The target was a Phage-Barnase-EndoU-ColicinE5/D-RelE like nuclease 2 domain-containing protein from a Candidatus Aenigmatarchaeota archaeon, possibly just one domain of it: MHLFKDKFGRNIRLTEERLQHIITDHPELLKPTGKIEETLMFPSIVIKSEDDPYVWLYYRPYKVFTRQKSFLLVIVKISNGEGFAITAFFVKNLQKGEVVWKA

The starting design was a 65-residue helical minibinder: QDEEEQLQKAFMILDIAEFSDVSPEAKKAFRKLKKYLKRKKSGKKSKKIFKKILKILSKYFKKLQ

Here is the predicted structure of the unmutated complex.
């Protein structure tokens, strides 16, 4: 179990099962726990999903040598002022939704 | 490219749906759909499956509103 603080002071849980899922599905995400922690605490943009207002999308830019994708996206389900990390992967574009934080 | 982006979006939506407030049967169905998408490489099939998944998920999210 990994527990991170996000930009808003909330506790975000990353279970070993979710971490293993991220590693399996997104092997290009090197050092995932460190990057996930950094993105949750120091995002450049945070967006509420259009489909579920309790799903928050944390984006942070990263330099990647061999890829066109430039943001790490961390997806979190918020419940009772706490969060559960669903997944994380690199993306080129931001999803549409309500911007709730911008650096 | 466009096919890769559509597939990535489908996986994202299925991951989100699995942790939504829905029945255990719906969660199991979402896991099956995600496994199916991992097995398929065709971009044309991926787009069809993505559109089908969006339609199913729209029903569940609207019902929860």
């Amino acid at each position: 179990m990994h527990l991170f603080k996000d930009k808003f002071g909330r506790n975000i849980r990353l279970t070993e099962e979710r971490l293993q899922h991220i590693i399996t599905d997104h092997p290009e995400l090197l050092k995932p726990t460190g990057k996930i922690e950094e993105t949750l605490m120091f995002p450049s943009i945070v967006i509420k999903s259009e489909d579920d207002p309790y799903v928050w999308l944390y984006y942070r830019p990263y330099k990647v040598f061999t890829r066109q994708k430039s943001f790490l996206l961390v997806i979190v389900k918020i419940s009772n002022g706490e969060g559960f990390a669903i997944t994380a992967f690199f993306v080129k574009n931001l999803q549409k939704g309500e911007v709730v934080w911008k650096a | 490219q466009d096919e890769e982006e559509q597939l990535q979006k489908a996986f994202m939506i299925l991951d989100i749906a699995e942790f939504s407030d829905v029945s255990p049967e719906a969660k199991k169905a979402f896991r099956k759909l995600k496994k199916y998408l991992k097995r398929k490489k065709s971009g044309k099939k991926s787009k069809k499956i993505f559109k089908k998944i969006l339609k199913i998920l729209s029903k569940y999210f609207k019902k929860l509103q």

The target's site centred on strands bearing V55, L73, I75, F84, I86, T87 and F89. Around them lay R18, H21, D25 and H26, an acidic loop at E50 to D52, and a polar loop from K92 to K96. The binder initially laid its first helix across the strands. All structures and outcomes here were computed, not measured. Each variant was compared with the template, the best design up to that point.

E5Y+Q8E+F11E+S20Y came out ahead in the prediction and became the template. Binder E5 had hydrogen-bonded to target N93, whereas Y5 lay against N93 and Q95 and bonded to Q95 and the K96 backbone. Position 8 left target F89 for V91 and N93, with glutamate bonding to the K92 and N93 backbone. The previously idle position 11 reached target H26 and F89, and Y20 bonded to target D52 and K77, where serine had only grazed K77. The helix seemed better anchored at both ends, but the pose also shifted, so no single substitution could be credited.

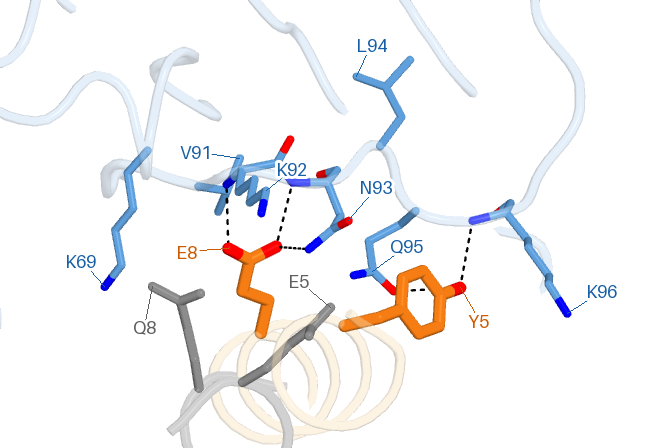
Q8E and E5Y beside target V91 to K96, with old side chains gray, new ones orange and target residues blue. Dashes in these pictures mark polar contacts in a single prediction; the text counts only contacts that most of the models share.

Q1E+I13L+I16V+F19V also ranked higher and was carried forward. Binder L13 settled against target D51, which isoleucine had only brushed. V16 exchanged target I75 for V55 and I86, while V19 kept phenylalanine's contacts with target F84 and I86 and added R18. Smaller side chains may have let the helix sit more comfortably on the strands. Position 1 made no lasting contact before or after.

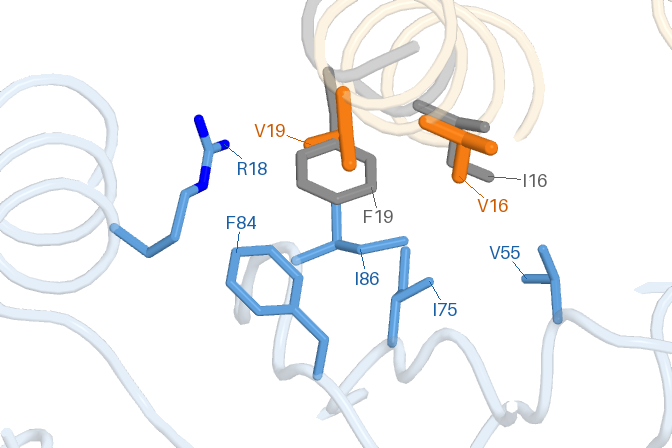
F19V and I16V with target R18, V55, I75, F84 and I86.

With E4K+L13Y+Y20D, the design fell far behind in the prediction, and no reliable pose emerged. In the template, binder E4 had touched target K92, L13 had met D51, and Y20 had engaged D52 and K77. The substitutions would have put like charges near target K92 and D52, though repulsion remained only a guess without a trustworthy structure.

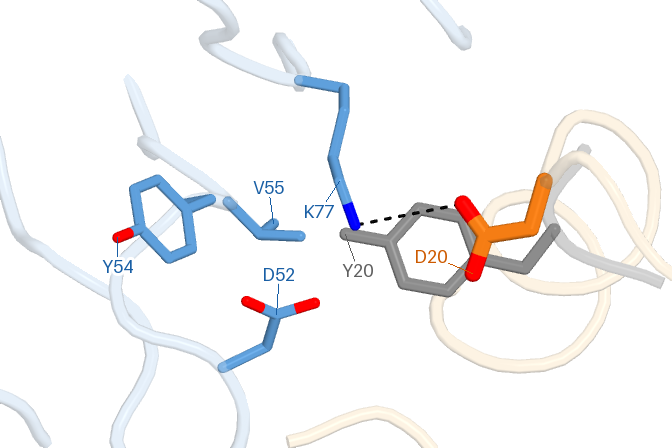
Y20D with target D52, V55 and K77.

Y5Q+E11Y+V19F ranked lower. Binder Q5 still touched target N93 and found the L94 backbone, but lost tyrosine's packing against Q95 and its bond to the K96 backbone. Y11 rested on target H26 and F89 without glutamate's hydrogen bond to H26. The return of F19 cost the contact with target R18, and binder V16 moved from V55 back to I75. Added ring surface apparently did not repay these losses.

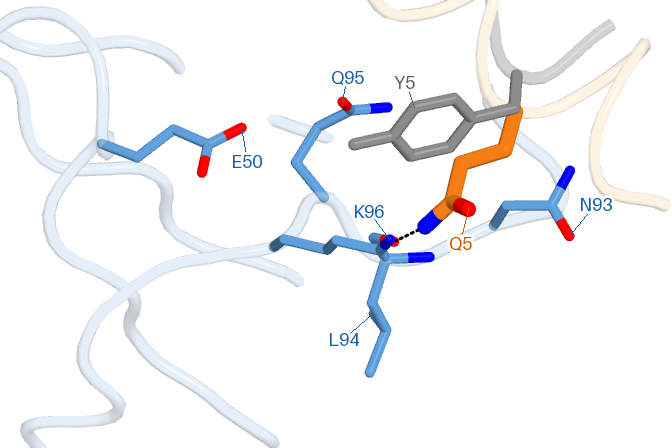
Y5Q with target N93, L94, Q95 and K96.

E4D+Y5E+D15Q+V19I likewise came out behind in the prediction. Binder D4 formed a salt bridge with target K92, and I19 kept valine's partners. However, E5 retained only target N93 from tyrosine's network. Q15 removed a negative charge near target D25 and still bonded to H21, but lost the hydrogen bond to T87. Positions 5 and 15 were therefore the likelier sources of the decline.

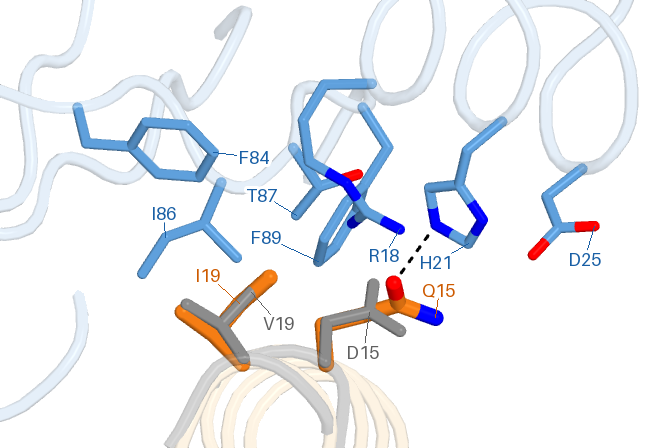
D15Q and V19I with target R18, H21, D25, F84, I86 and T87.

A lower rank also followed V19A+K34Q. Binder A19 still touched target R18 but no longer reached F84 or I86, and neutral Q34 gave up the salt bridge that lysine had made with target D25. Either the thinner hydrophobic contact or the missing charge pair could have been responsible.

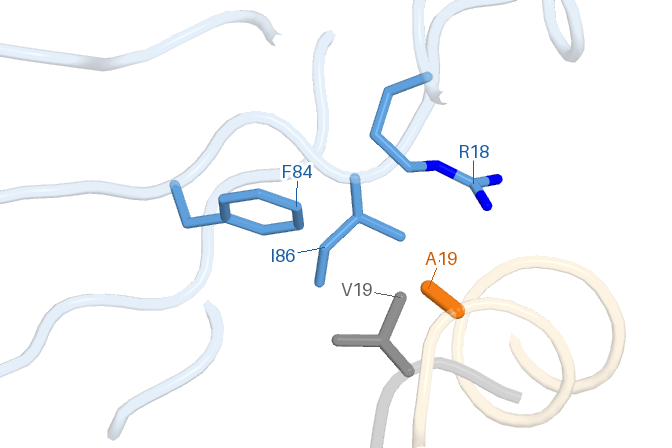
V19A with target R18, F84 and I86.

M12I+D15E+L33I came out ahead in the prediction and replaced the template. Binder I12 kept methionine's contacts with target I75 and Q95 while trading L57 for L73. E15, one carbon longer than aspartate, preserved the hydrogen bonds to target H21 and T87, added H26 and lay against F89. Binder E11 lost its own bond to H26, so E15 had in effect taken over that partner. The extra reach plausibly helped, despite the nearby negative charge of target D25. Position 33 stayed off the interface.

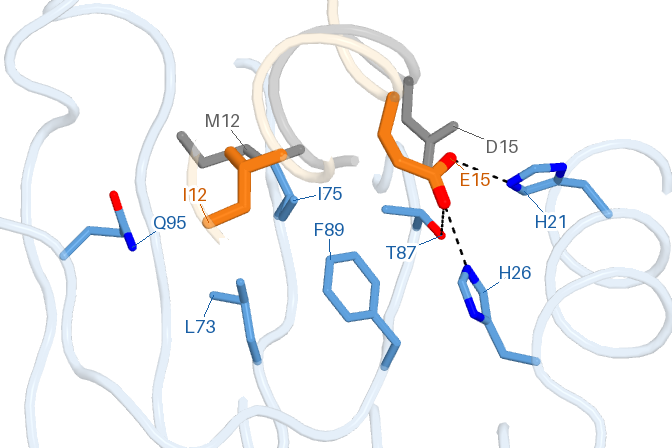
D15E and M12I with target H21, H26, L73, I75, T87 and F89.

Y5F+E11D+I12V+L13T ranked below this template. Lacking the hydroxyl, binder F5 still touched target N93 and K96 but lost the hydrogen bonds to Q95 and the K96 backbone. The shorter V12 no longer reached target L73 or I75, and T13 only skimmed D51, while D11 maintained the contact with target F89. Small trims had removed both polar and hydrophobic contacts, which probably explained the result.

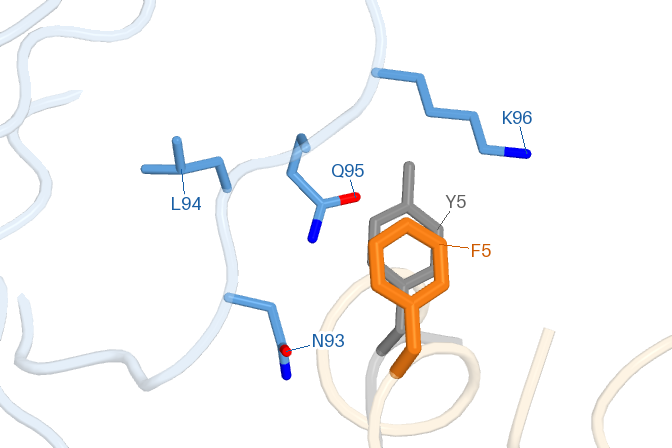
Y5F with target N93, Q95 and K96.

E8V+L13H landed far behind in the prediction. Binder V8 found hydrophobic company in target F89 and V91, but could not replace glutamate's hydrogen bonds to N93 and the loop backbone. Binder Y5 also lost its contact with N93 and its side-chain bond to Q95. H13 gained a hydrogen bond to target D51, yet the pair still failed, perhaps because the hold on the polar loop had loosened.

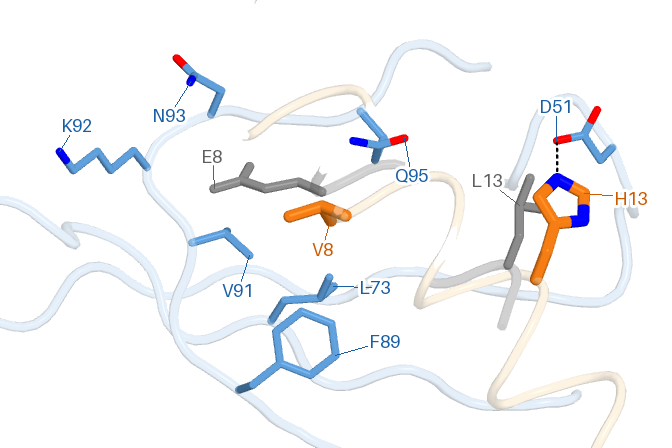
E8V and L13H with target D51, F89, V91, K92 and N93.

F50Y+F61L, both in the binder's third helix, ranked higher and was adopted. Position 50 had no lasting target contact in either form. F61 had leaned on target D51 and D52, whereas L61 stood clear, and binder S58 gained a hydrogen bond to D51. Removing a ring from beside the acidic loop may have suited it, but the contacts did not clearly explain the gain.

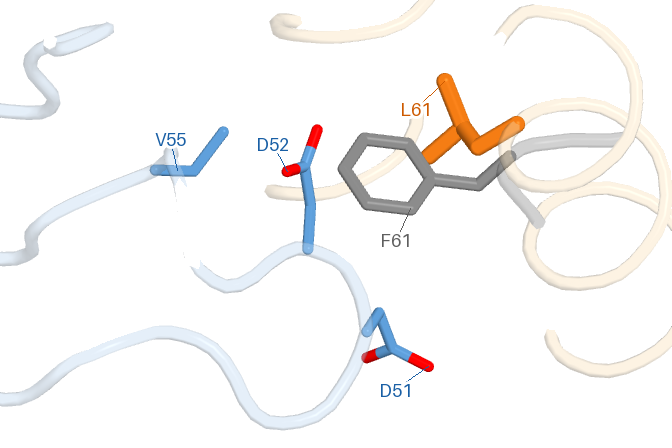
F61L with target D51, D52 and V55.

E1Q+L13K+E15W+E18S ranked far lower. Binder Q1 lost the salt bridge that E1 had by then formed with target K96. K13 paired with target D51, but binder K9 lost its own bridge to that residue. W15 spread across target H21, D25, H26, T87 and F89 with none of glutamate's hydrogen bonds, and S18 dropped a faint contact with H21. Broad coverage seemed a poor replacement for matched polar groups.

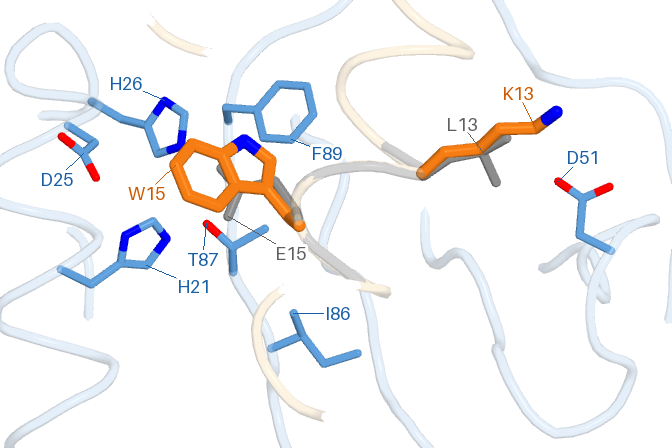
E15W and L13K with target H21, D25, H26, D51, T87 and F89.

E4Y+E8W+L13F+Y20K also came out far behind in the prediction, leaving the binder without a dependable placement. It removed the template's carboxylates beside target K92 and N93, enlarged the residue facing D51, and put a lysine where tyrosine had rested against target K77. Lost bonds, crowding and repulsion were all possible, and could not be separated.

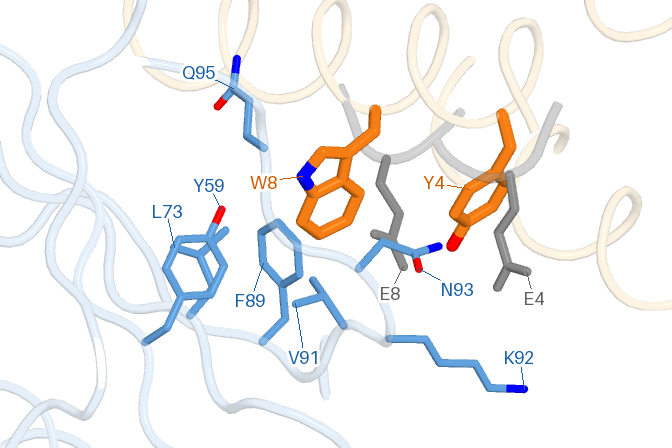
E8W and E4Y with target F89, V91, K92, N93 and Q95.

For K9H+L13N, the rank was again much lower. Binder K9 had formed salt bridges with target E50 and D51. H9 and N13 both hydrogen-bonded to D51, but those bridges and leucine's packing disappeared. The acidic loop appeared to favor a full positive charge with a nonpolar neighbour over largely neutral donors.

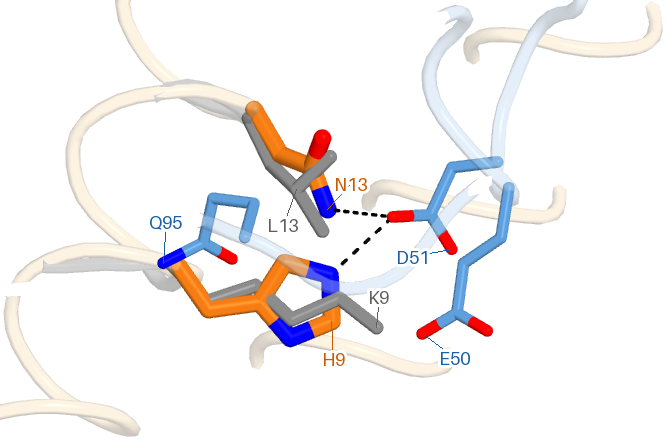
K9H and L13N with target E50, D51 and Q95.

K9F+E15S+K62H finished far behind in the prediction too. Binder F9 touched target D51 and Q95 but could form no salt bridge. S15 hardly reached the strands and lost the bonds to target H21, H26 and T87, while H62 gave up a marginal contact with D51. Losing polar anchors on both flanks of the helix probably accounted for the size of the drop.

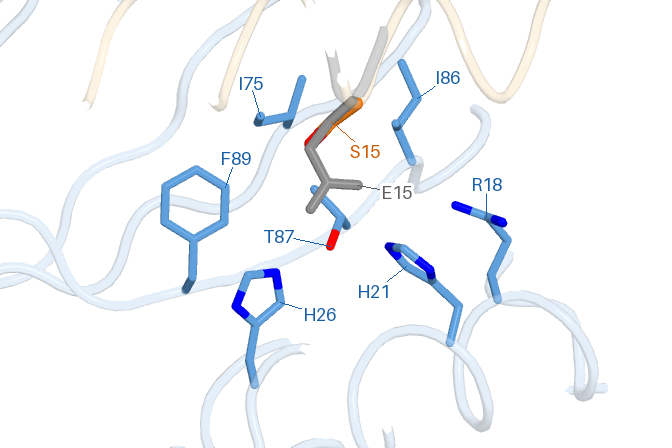
E15S with target H21, H26, I86, T87 and F89.

L54I+S58K came out ahead in the prediction and became the template. Where binder S58 had offered target D51 a hydrogen bond, K58 lay against it and formed a salt bridge. Position 54 stayed away from the target, so the added charge was the more obvious explanation, although it was not tested alone.

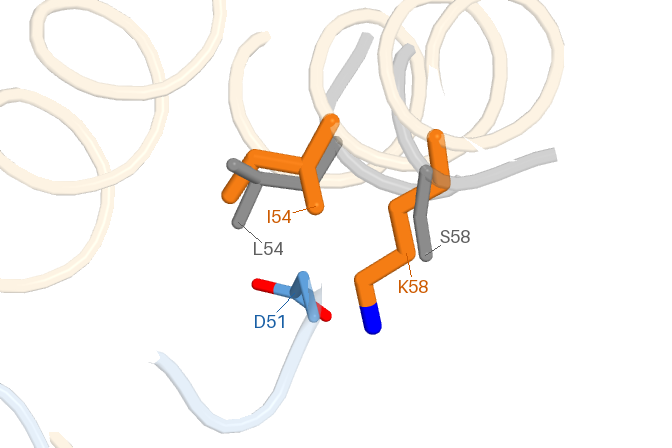
S58K and L54I with target D51.

L7R+R39K ranked about level with the template and was not kept. Neither binder position had a lasting target contact before or after, which fitted the lack of change.

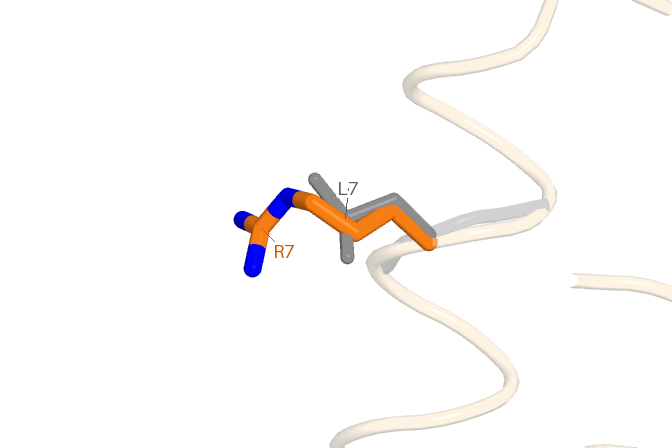
L7R, with no target residue close enough to be drawn.

The best design overall was thus the one completed by L54I+S58K, which ranked far above the start and had a confidently predicted interface: EDEEYQLEKAEILLEVAEVYDVSPEAKKAFRKIKKYLKRKKSGKKSKKIYKKIIKILKKYLKKLQ

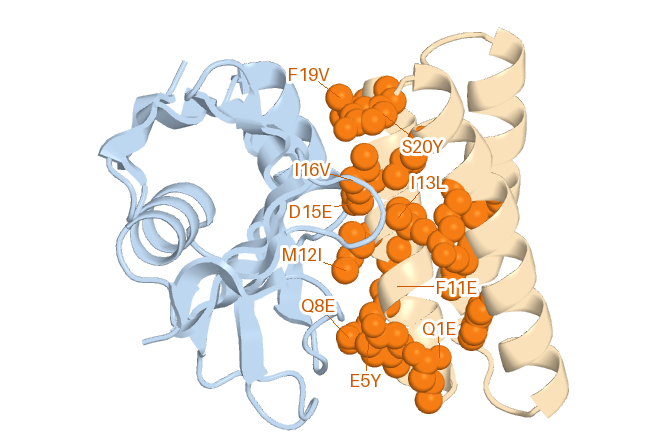
The whole final complex, with the target pale blue, the binder pale orange and side chains that differ from the start as orange spheres.

Because substitutions came in groups, preferences at individual positions remained inferences. The predictions favored a first helix with a compact hydrophobic middle: binder I12 against target L73 and I75, V16 against V55, and valine at 19 near F84 and I86. Around it, they favored precise polar partners: binder Y5 and E8 for the target's K92 to K96 loop, E15 for H21, H26 and T87, and Y20 for D52 and K77. They also favored complementary charges, with binder K9 and K58 at the acidic loop, K34 at target D25, and E1 and E4 at target K96 and K92. Leucine was the safest choice at binder position 13, since every variant replacing it ranked lower, though always alongside other changes.

The predictions argued against trading the glutamates at binder positions 8 and 15 for hydrophobic or neutral side chains, removing the hydroxyl at 5, neutralizing 9, or trimming 12 and 19 until they no longer reached the target's strands.